# Reading an antibody interface with an acetyltransferase, mutant by mutant

The target is an acetyltransferase from the Rhizobium/Agrobacterium group.

Target sequence: MFQAFDSRGGQPLGPEEFSMVQSLIRDYCRERMVDPSGGEAKEAARELLTWFQIGVTDQHRLRELLNSRN

Starting antibody Fv, numbered sequentially along each chain: VH: QVQLVQSGAEVKKPGSSVKVSCKASGYTFTMYFYHWVRQAPGQGLEWMGEISPYDGKTDYNQRFKGRVTITADESTSTAYMELSSLRSEDTAVYYCARFQLLGGVSFDIWGQGTLVTVSS VL: DIVMTQTPLSLSVTPGQPASISCRSSQSLLSSYGLAGLHWYLQKPGQSPQLLIYEVSKRFSGVPDRFSGSGSGTDFTLKISRVEAEDVGVYYCMQMYLFPFTFGQGTKLEIK

Predicted complex (target, then binder):
């Protein structure tokens, strides 16, 4: 399954960051009416964690990026 | 050690409300979503709703039409489900279960269940 | 709502023999990413449900390899290659594809 890492060398996300990331994906799924346990949710999660790893850690910015994906 | 422990059985009259608790232990409470599922005697399973304790956001099965309220208290690592305007058909065992979206599995841990009996 | 239909509703099996349980959804559970939110649970007598199979075919931790899941679209199957006494209980499929999440009616497995 996903290993969630921060942008500074692949360290696991702390509980607060993990919870925030998970809630962002949950909001994405609610807004698009897609299954939070399904493939679209998992792909959105992968993209979000990639942005996190390259240094985008602000919740509002991550939400904007997530909402603009194809 | 990882577990969900629910409050005890309740007997209620029609028209009243019940609030069932689900206390998490052995892991970080906010890293999971909490779901409620009920089972009427001799019947199958029915999903009621979910909550994210991080931000308090919920989703409900519309068949309950605002009778269900799910809440979470991070300070006590406890999720709650309140069902109002009880009817005899609400007699059931109520389960809580956890789900982690980033972890990628289904409901891996369930509470022990809480029997709620609604009788005149 | 997505209706999940299980067959059979009851199954009586001699120990050591195979068992097969069908679950059909009223609409496709296939996403554009090829993953289906279809899961299997076992509820042993007097217990809470326990996860057996997630995402159609993935065995949950600690589940013996005699349990397997398969299927796609609207048709899914749980197989037990050799039924043991500890397998007694009610088996449920569940979709987590669209709200509200829904379960099949359950299949009661008994030992003859």
């Amino acid at each position: 399954m996903f290993q969630a890492f921060d942008s500074r060398g692949g360290q696991p996300l702390g509980p607060e960051e993990f919870s925030m990331v998970q809630s962002l994906i949950r909001d994405y799924c609610r807004e698009r009416m897609v299954d939070p346990s399904g493939g679209e949710a998992k792909e959105a999660a992968r993209e979000l964690l990639t942005w996190f790893q390259i240094g985008v850690t602000d919740q509002h910015r991550l939400r904007e990026l997530l909402n603009s994906r194809n | 050690q990882v577990q969900l422990v629910q409050s005890g059985a309740e007997v209620k009259k029609p028209g009243s409300s019940v609030k069932v608790s689900c206390k998490a232990s052995g892991y970080t409470f906010t890293m999971y979503f909490y779901h409620w599922v009920r089972q009427a005697p001799g019947q199958g399973l029915e999903w009621m709703g979910e909550i994210s304790p991080y931000d308090g956001k919920t989703d409900y099965n519309q068949r309950f039409k605002g009778r269900v309220t799910i809440t979470a208290d991070e300070s006590t690592s406890t999720a709650y489900m309140e069902l109002s305007s009880l009817r005899s058909e609400d007699t059931a065992v109520y389960y809580c279960a956890r789900f982690q979206l980033l972890g990628g599995v289904s409901f891996d841990i369930w509470g022990q269940g809480t029997l709620v009996t609604v009788s005149s | 709502d997505i209706v999940m239909t299980q067959t059979p509703l009851s199954l009586s099996v001699t120990p050591g023999q195979p068992a097969s349980i069908s679950c059909r959804s009223s609409q496709s559970l296939l996403s554009s990413y090829g993953l289906a939110g279809l899961h299997w649970y076992l509820q042993k007598p007097g217990q809470s449900p326990q996860l057996l199979i997630y995402e159609v075919s993935k065995r949950f931790s600690g589940v013996p390899d005699r349990f397997s899941g398969s299927g796609s679209g609207t048709d899914f199957t749980l197989k037990i290659s050799r039924v043991e006494a500890e397998d007694v209980g009610v088996y449920y499929c569940m979709q987590m594809y669209l709200f509200p999440f829904t379960f099949g009616q359950g299949t009661k497995l008994e030992i003859k």

All structures and binding outcomes described here are computed predictions, not measurements.

## Mutant 1

Mutating VL Leu29 to Phe and VL Tyr33 to Asp, both in CDR-L1, makes the modelled interaction stronger than the starting design's. VL Tyr33 lies against target Gly39, Glu40 and Glu43, whereas the aspartate forms a salt bridge with target Lys42, which loses its bridge to VL Glu55. Neither residue at VL position 29 keeps a steady contact, and elsewhere VH Thr28 now meets target Pro15.

The new charge pair may explain the gain, but an indirect effect of Phe29 on the loop cannot be excluded. With both mutations, this design becomes the incumbent, the best so far and the basis of the next mutant.

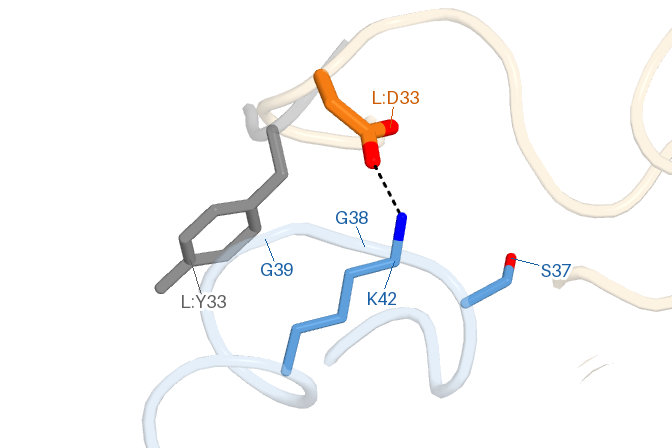
VL Tyr33 to Asp near target Ser37, Gly38, Gly39 and Lys42, with the old side chain gray, the new one orange and target residues blue. These views use one predicted model apiece and draw its polar contacts as dashes; only those that persist from model to model count as bonds in the text.

## Mutant 2

VH Phe33 to Asn, in CDR-H1, leaves the modelled interaction much weaker. In the incumbent, the ring rests on Gln22 and Arg26, a turn apart on a target helix. The mutant cannot be placed on the target with confidence, so its contacts are unknown. A short amide is plausibly a poor substitute for a flat surface against those long side chains. The incumbent stays.

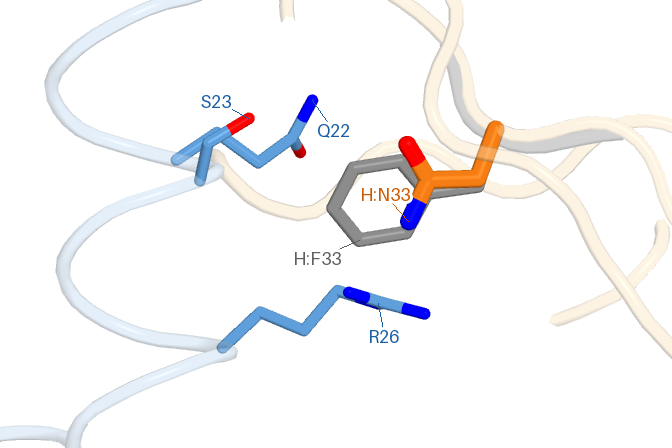
VH Phe33 to Asn, overlaid on the incumbent's pose beside target Gln22, Ser23 and Arg26.

## Mutant 3

With VH Gln100 to Trp and VL Ser31 to Glu, the modelled interaction weakens sharply, and neither is kept. VH Gln100 in CDR-H3 sits against target Phe18, while VL Ser31 in CDR-L1 only grazes target Gly38 and Gly39. No reliable complex emerges for the mutant. The indole may be too bulky beside Phe18, or the glutamate may be repelled by acidic target residues near Gly39.

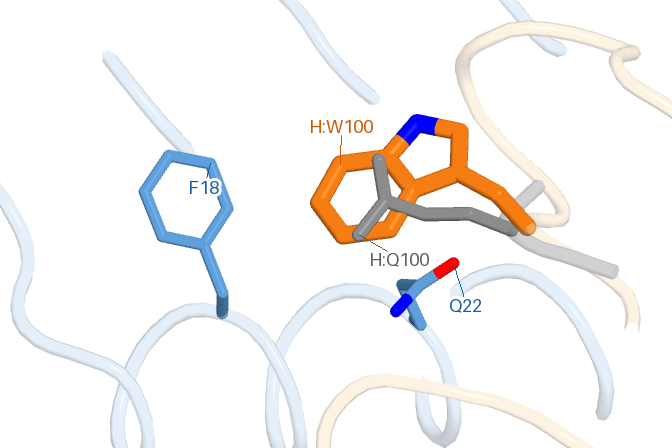
VH Gln100 to Trp beside target Phe18 and Gln22.

## Mutant 4

Changing VH Leu101 to Asp greatly weakens the modelled interaction. This CDR-H3 leucine nestles among target Gln22, Ile25, Arg26 and Pro36, and makes a backbone hydrogen bond to Gln22. Aspartate might seem a partner for Arg26, but the mutant has no dependable pose. Losing nonpolar surface and partly burying a charge probably cost more than such a pairing could return. The leucine stays.

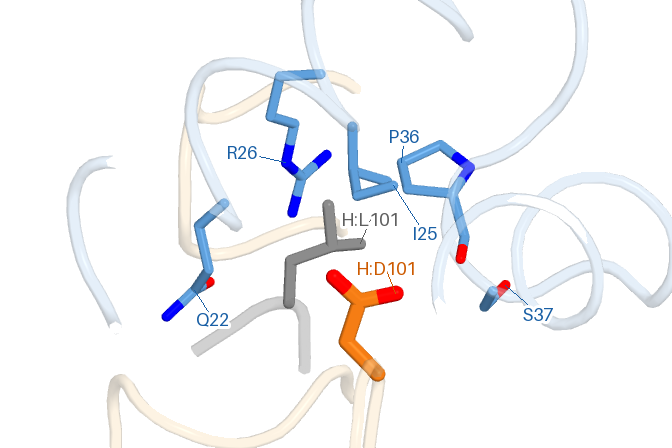
VH Leu101 to Asp among target Gln22, Ile25, Arg26, Pro36 and Ser37.

## Mutant 5

VH Phe33 to Asn returns alongside VH Asp55 to His, and the modelled interaction is far weaker than the incumbent's. VH Asp55 in CDR-H2 lies close to target Asp27, so removing its charge could relieve repulsion, but the complex is too uncertain to show this. Since Asn33 alone causes a large loss, the pair says little about the histidine. Both are dropped.

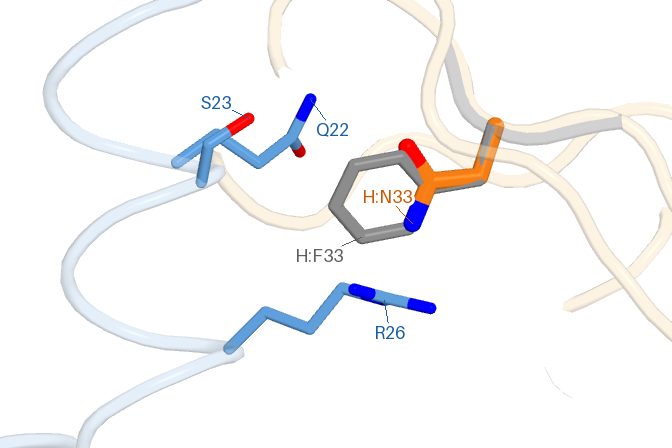
VH Phe33 to Asn, superimposed on the incumbent's pose with target Gln22, Ser23 and Arg26.

## Mutant 6

VH Tyr54 to Phe and VH Leu101 to Trp together strengthen the modelled interaction. The tryptophan preserves the backbone hydrogen bond to target Gln22 and the contacts with Gln22, Arg26 and Pro36. It gives up Ile25 and reaches Cys29 and Arg30, farther along the helix. In CDR-H2, VH Phe54 still covers target Ser19 and Met20 but trades Glu16 for Ser23 and Gln59.

Other contacts shift too. VL Glu55 regains its salt bridge with target Lys42, and VH Thr30 loses a hydrogen bond to target Ser19 while keeping its backbone one. The broad indole and the less polar ring may both fit the helix better, though their contributions cannot be separated. This mutant becomes the incumbent.

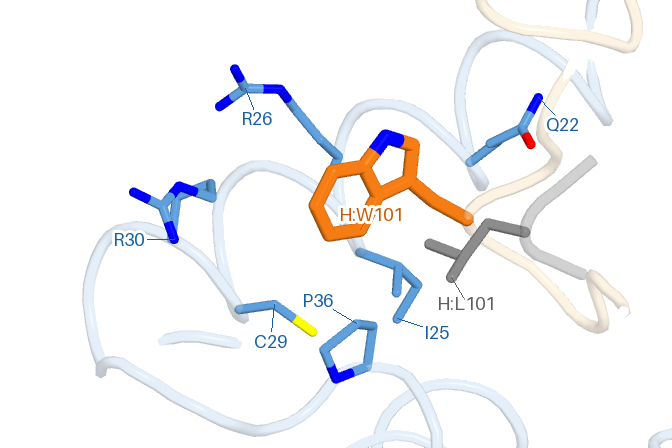
VH Leu101 to Trp among target Gln22, Ile25, Arg26, Cys29, Arg30 and Pro36.

## Mutant 7

Pairing VH Phe33 to His with VL Asp33 to Thr gives a much weaker modelled interaction, and the incumbent stands. VL Asp33 no longer has a steady target contact in the incumbent, so suspicion falls on the VH ring beside target Gln22 and Arg26. Histidine is aromatic but smaller and more polar, and may suit that surface poorly. With paired mutations and no trustworthy pose, this remains an inference.

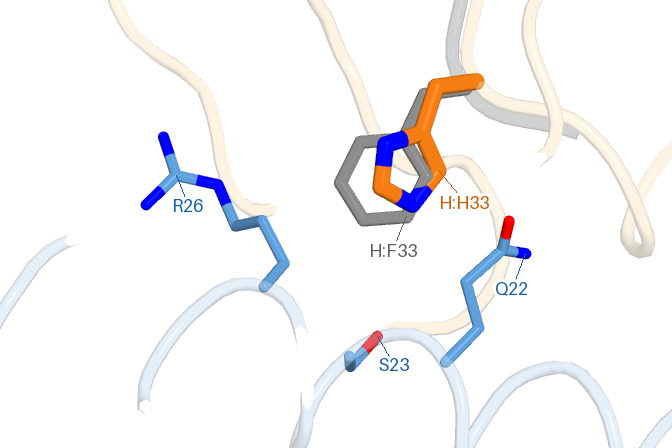
VH Phe33 to His, overlaid on the incumbent's pose near target Gln22, Ser23 and Arg26.

## Mutant 8

After VH Thr30 to Leu and VH Trp101 to His, the modelled interaction is far weaker. VH Thr30 in CDR-H1 makes a backbone hydrogen bond to target Ser19, which leucine could in principle keep. Histidine, however, is unlikely to match the indole's span from target Gln22 to Arg30 and Pro36. The mutant's placement is too uncertain to check either idea, and neither mutation is retained.

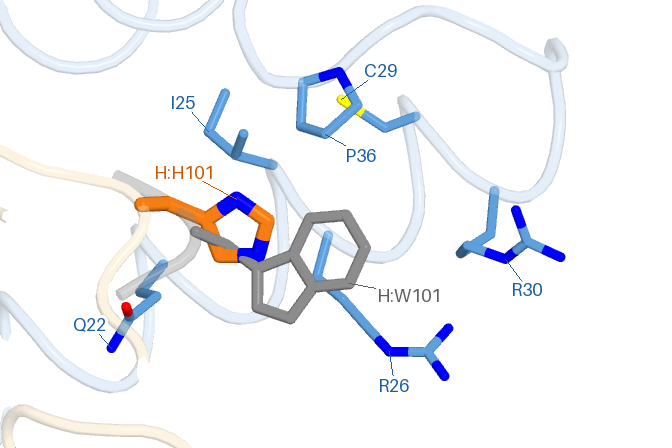
VH Trp101 to His, overlaid on the incumbent's pose by target Gln22, Arg26, Cys29, Arg30 and Pro36.

## Mutant 9

VH Trp101 to Asp with VL Asp33 to Gln also weakens the modelled interaction greatly, leaving the incumbent in place. No convincing pose is found. The VL mutation removes no steady contact, whereas the VH mutation swaps a large ring on the target helix for a small charged group. Given mutant 4, Asp101 is the likelier cause.

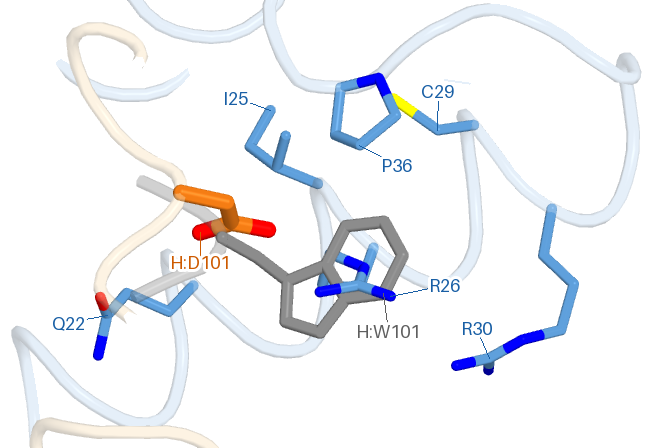
VH Trp101 to Asp near target Gln22, Arg26, Cys29, Arg30 and Pro36.

## Mutant 10

Mutating VH Phe33 to Ser and VL Ala36 to Ser leaves the modelled interaction about the same. VH Ser33 loses the ring's contacts with target Gln22 and Arg26, but VH Ser52 gains a hydrogen bond to Arg26, and VH Thr30 gains one to target Ser19. In CDR-L1, VL Ser36 stays against target Ser37 without alanine's backbone hydrogen bond to Asp35.

The new bonds may offset the losses. A ring at VH position 33 is therefore not indispensable, although the contacts do not explain why serine fares so differently from asparagine or histidine. The incumbent is unchanged.

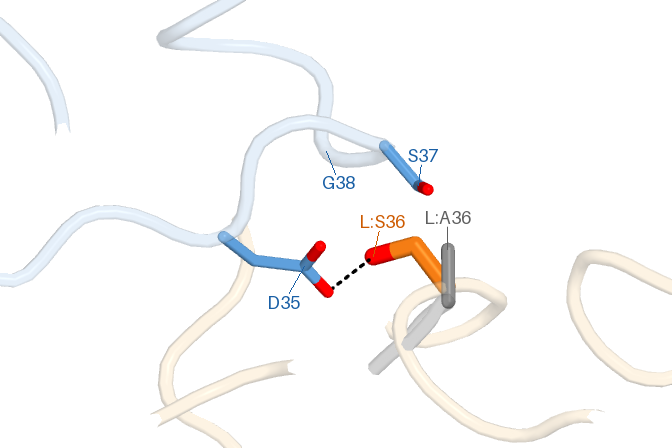
VL Ala36 to Ser beside target Asp35, Ser37 and Gly38.

## Mutant 11

On its own, VH Trp101 to Thr makes the modelled interaction much weaker. No reliable complex is predicted, and this time the loss belongs to one position. Threonine is uncharged, so buried charge cannot be the only hazard here. Its short, polar side chain probably fails to fill the space between the target helix and Pro36. The tryptophan stays.

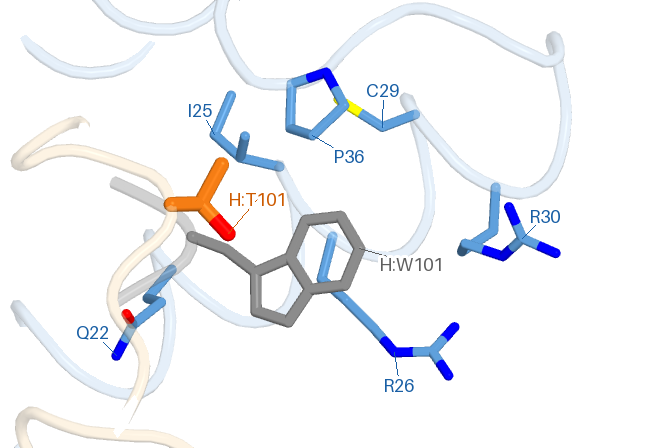
VH Trp101 to Thr, superimposed on the incumbent's pose with target Gln22, Arg26, Cys29, Arg30 and Pro36.

## Mutant 12

Combining VL Gly37 to Tyr with VL Tyr97 to Lys sharply weakens the modelled interaction. Both positions face a target loop: VL Gly37 in CDR-L1 makes a backbone hydrogen bond to target Asp35, and VL Tyr97 in CDR-L3 lies along target Val34 and Asp35. A ring in place of glycine could crowd that close approach, and lysine lacks tyrosine's flat face. Without a credible pose, either could be responsible, and both are discarded.

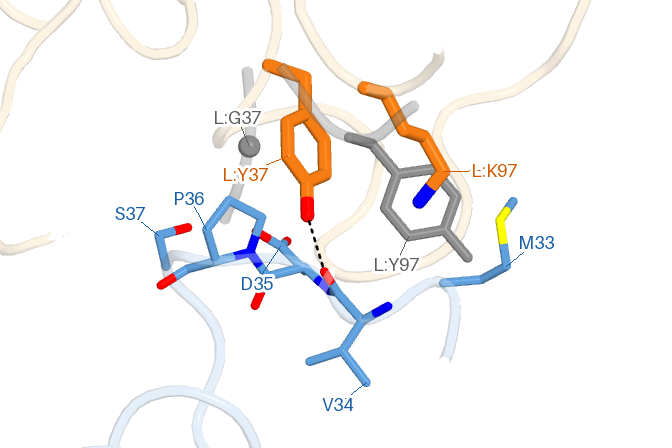
VL Gly37 to Tyr and VL Tyr97 to Lys along target Met33 through Ser37.

## Mutant 13

VL Ala36 to Tyr leaves the modelled interaction essentially unchanged. Alanine touches target Ser37 and makes a backbone hydrogen bond to Asp35, while tyrosine only brushes those residues. VH Leu102 also loses contact with target Val21. The site seems to tolerate a large ring without profiting from it, so the incumbent holds.

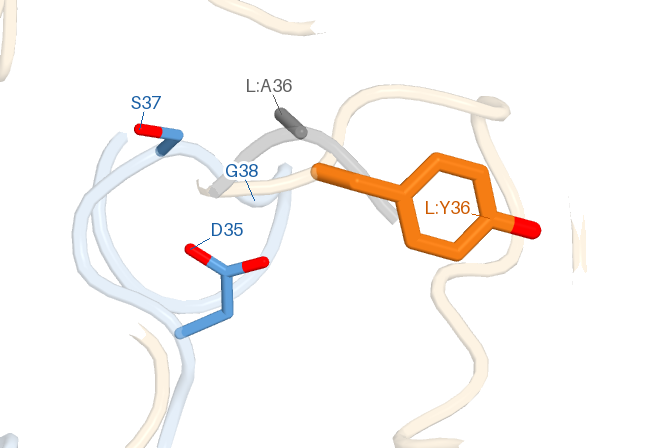
VL Ala36 to Tyr beside target Asp35, Ser37 and Gly38.

## Mutant 14

With VH Phe54 to Tyr and VH Gln100 to Asp, the modelled interaction becomes far weaker, and the pair is rejected. In the incumbent, VH Phe54 meets target Ser19, Met20, Ser23 and Gln59, and VH Gln100 meets target Phe18 and Gln22. The mutant's contacts cannot be assigned. Because earlier incumbents accommodate Tyr54, a new charge beside the nonpolar Phe18 is the more likely problem.

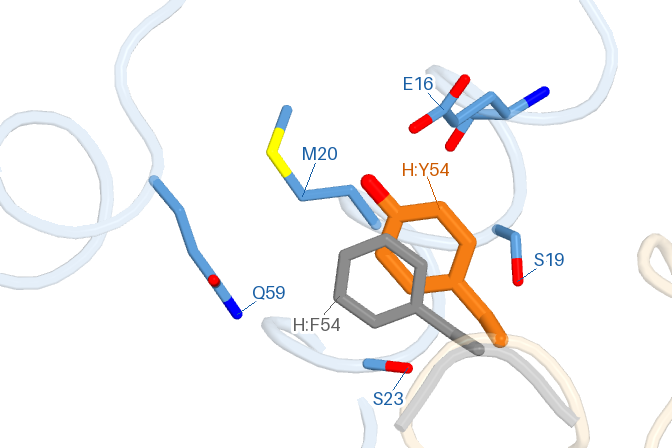
VH Phe54 to Tyr, overlaid on the incumbent's pose near target Glu16, Ser19, Met20, Ser23 and Gln59.

## Mutant 15

VL Ala36 to Leu yields a stronger modelled interaction. Leucine keeps the backbone hydrogen bond to target Asp35 and the contact with Ser37, and extends to Gly38. A medium-sized aliphatic side chain appears to add surface while preserving a bond that the serine and tyrosine mutants both lack. This mutant becomes the incumbent.

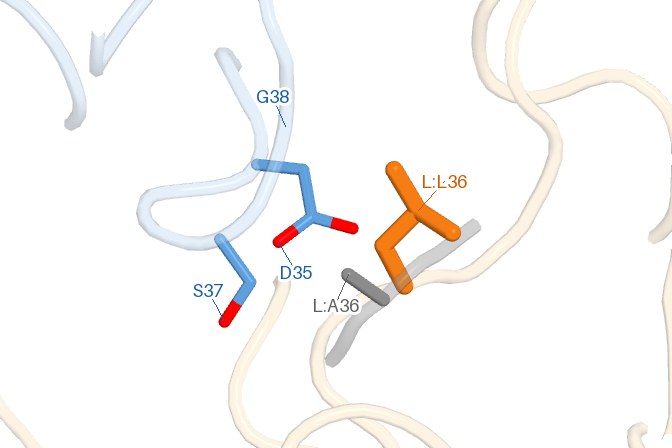
VL Ala36 to Leu beside target Asp35, Ser37 and Gly38.

## Mutant 16

Changing VH Asp59 to Met and VH Gly103 to Ala greatly weakens the modelled interaction. VH Asp59 in CDR-H2 forms salt bridges with target Arg26 and Arg30, which neutral methionine cannot replace. VH Gly103 only skims target Phe2, though an added methyl could reshape CDR-H3. Lost charge pairing is the simpler explanation, but there is no dependable pose to confirm it. The incumbent stays.

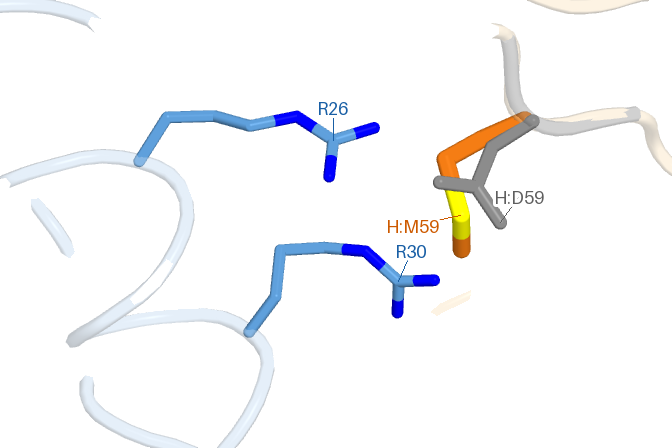
VH Asp59 to Met, overlaid on the incumbent's pose with target Arg26 and Arg30.

## Mutant 17

VL Glu55 to Ser and VL Phe99 to Tyr make the modelled interaction much weaker. In CDR-L2, the serine still hydrogen-bonds to target Ser37 but loses both the snug fit against it and the salt bridge with target Lys42. In CDR-L3, tyrosine rests on target Arg30, as phenylalanine does.

Elsewhere, VH Met31, Phe54 and Leu102 lose their packing with target Pro15, Ser23 and Gln22, respectively. New contacts from VH Phe99 to target Pro36 and from VL Ser32 to target Glu40 apparently do not compensate. Leaving Lys42 unpaired is a plausible cause, though the tyrosine may contribute. Neither mutation is kept.

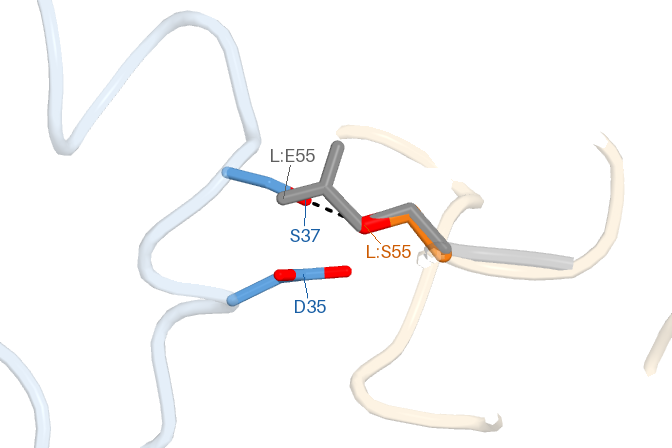
VL Glu55 to Ser near target Asp35 and Ser37, with the incumbent overlaid on the mutant's pose.

## The final design and what the predictions favor

The best design is mutant 15, which carries VH Tyr54 to Phe, VH Leu101 to Trp, VL Leu29 to Phe, VL Tyr33 to Asp and VL Ala36 to Leu. Its modelled interaction is far stronger than the starting design's, and its interface is predicted with moderate confidence.

Final sequence: VH: QVQLVQSGAEVKKPGSSVKVSCKASGYTFTMYFYHWVRQAPGQGLEWMGEISPFDGKTDYNQRFKGRVTITADESTSTAYMELSSLRSEDTAVYYCARFQWLGGVSFDIWGQGTLVTVSS VL: DIVMTQTPLSLSVTPGQPASISCRSSQSFLSSDGLLGLHWYLQKPGQSPQLLIYEVSKRFSGVPDRFSGSGSGTDFTLKISRVEAEDVGVYYCMQMYLFPFTFGQGTKLEIK

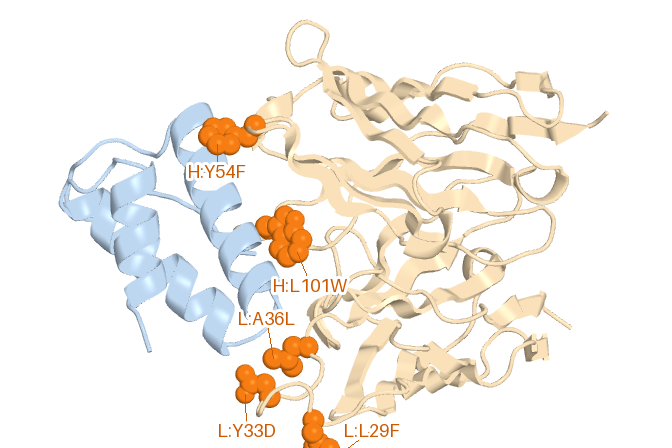
The final complex, with the target pale blue, the binder pale orange and side chains that differ from the start as orange spheres.

The predictions favor broad, largely nonpolar coverage of the target helix from Pro15 to Arg30. VH position 101 calls for a large hydrophobic side chain, with tryptophan in the best design and leucine workable. VH Met31, Phe33, Phe54, Gln100 and Leu102 extend that coverage, and backbone hydrogen bonds hold target Ser19 and Gln22. Around them, opposite charges pair up: VH Glu50 with target Arg26, VH Asp59 with target Arg26 and Arg30, VH Lys57 with target Asp27, and VL Glu55 with target Lys42. Along the target loop from Met33 to Gly38, the favored partners are VL Leu36, Gly37 and Tyr97, with the backbone hydrogen bonds to target Asp35 intact.

The clearest things to avoid are small polar or acidic residues at VH position 101 and asparagine at VH position 33. On the less certain evidence of paired mutations, the predictions also disfavor histidine at VH position 33, bulk or negative charge at VH position 100, replacing VL Gly37 and Tyr97, and removing the acids at VH position 59 and VL position 55.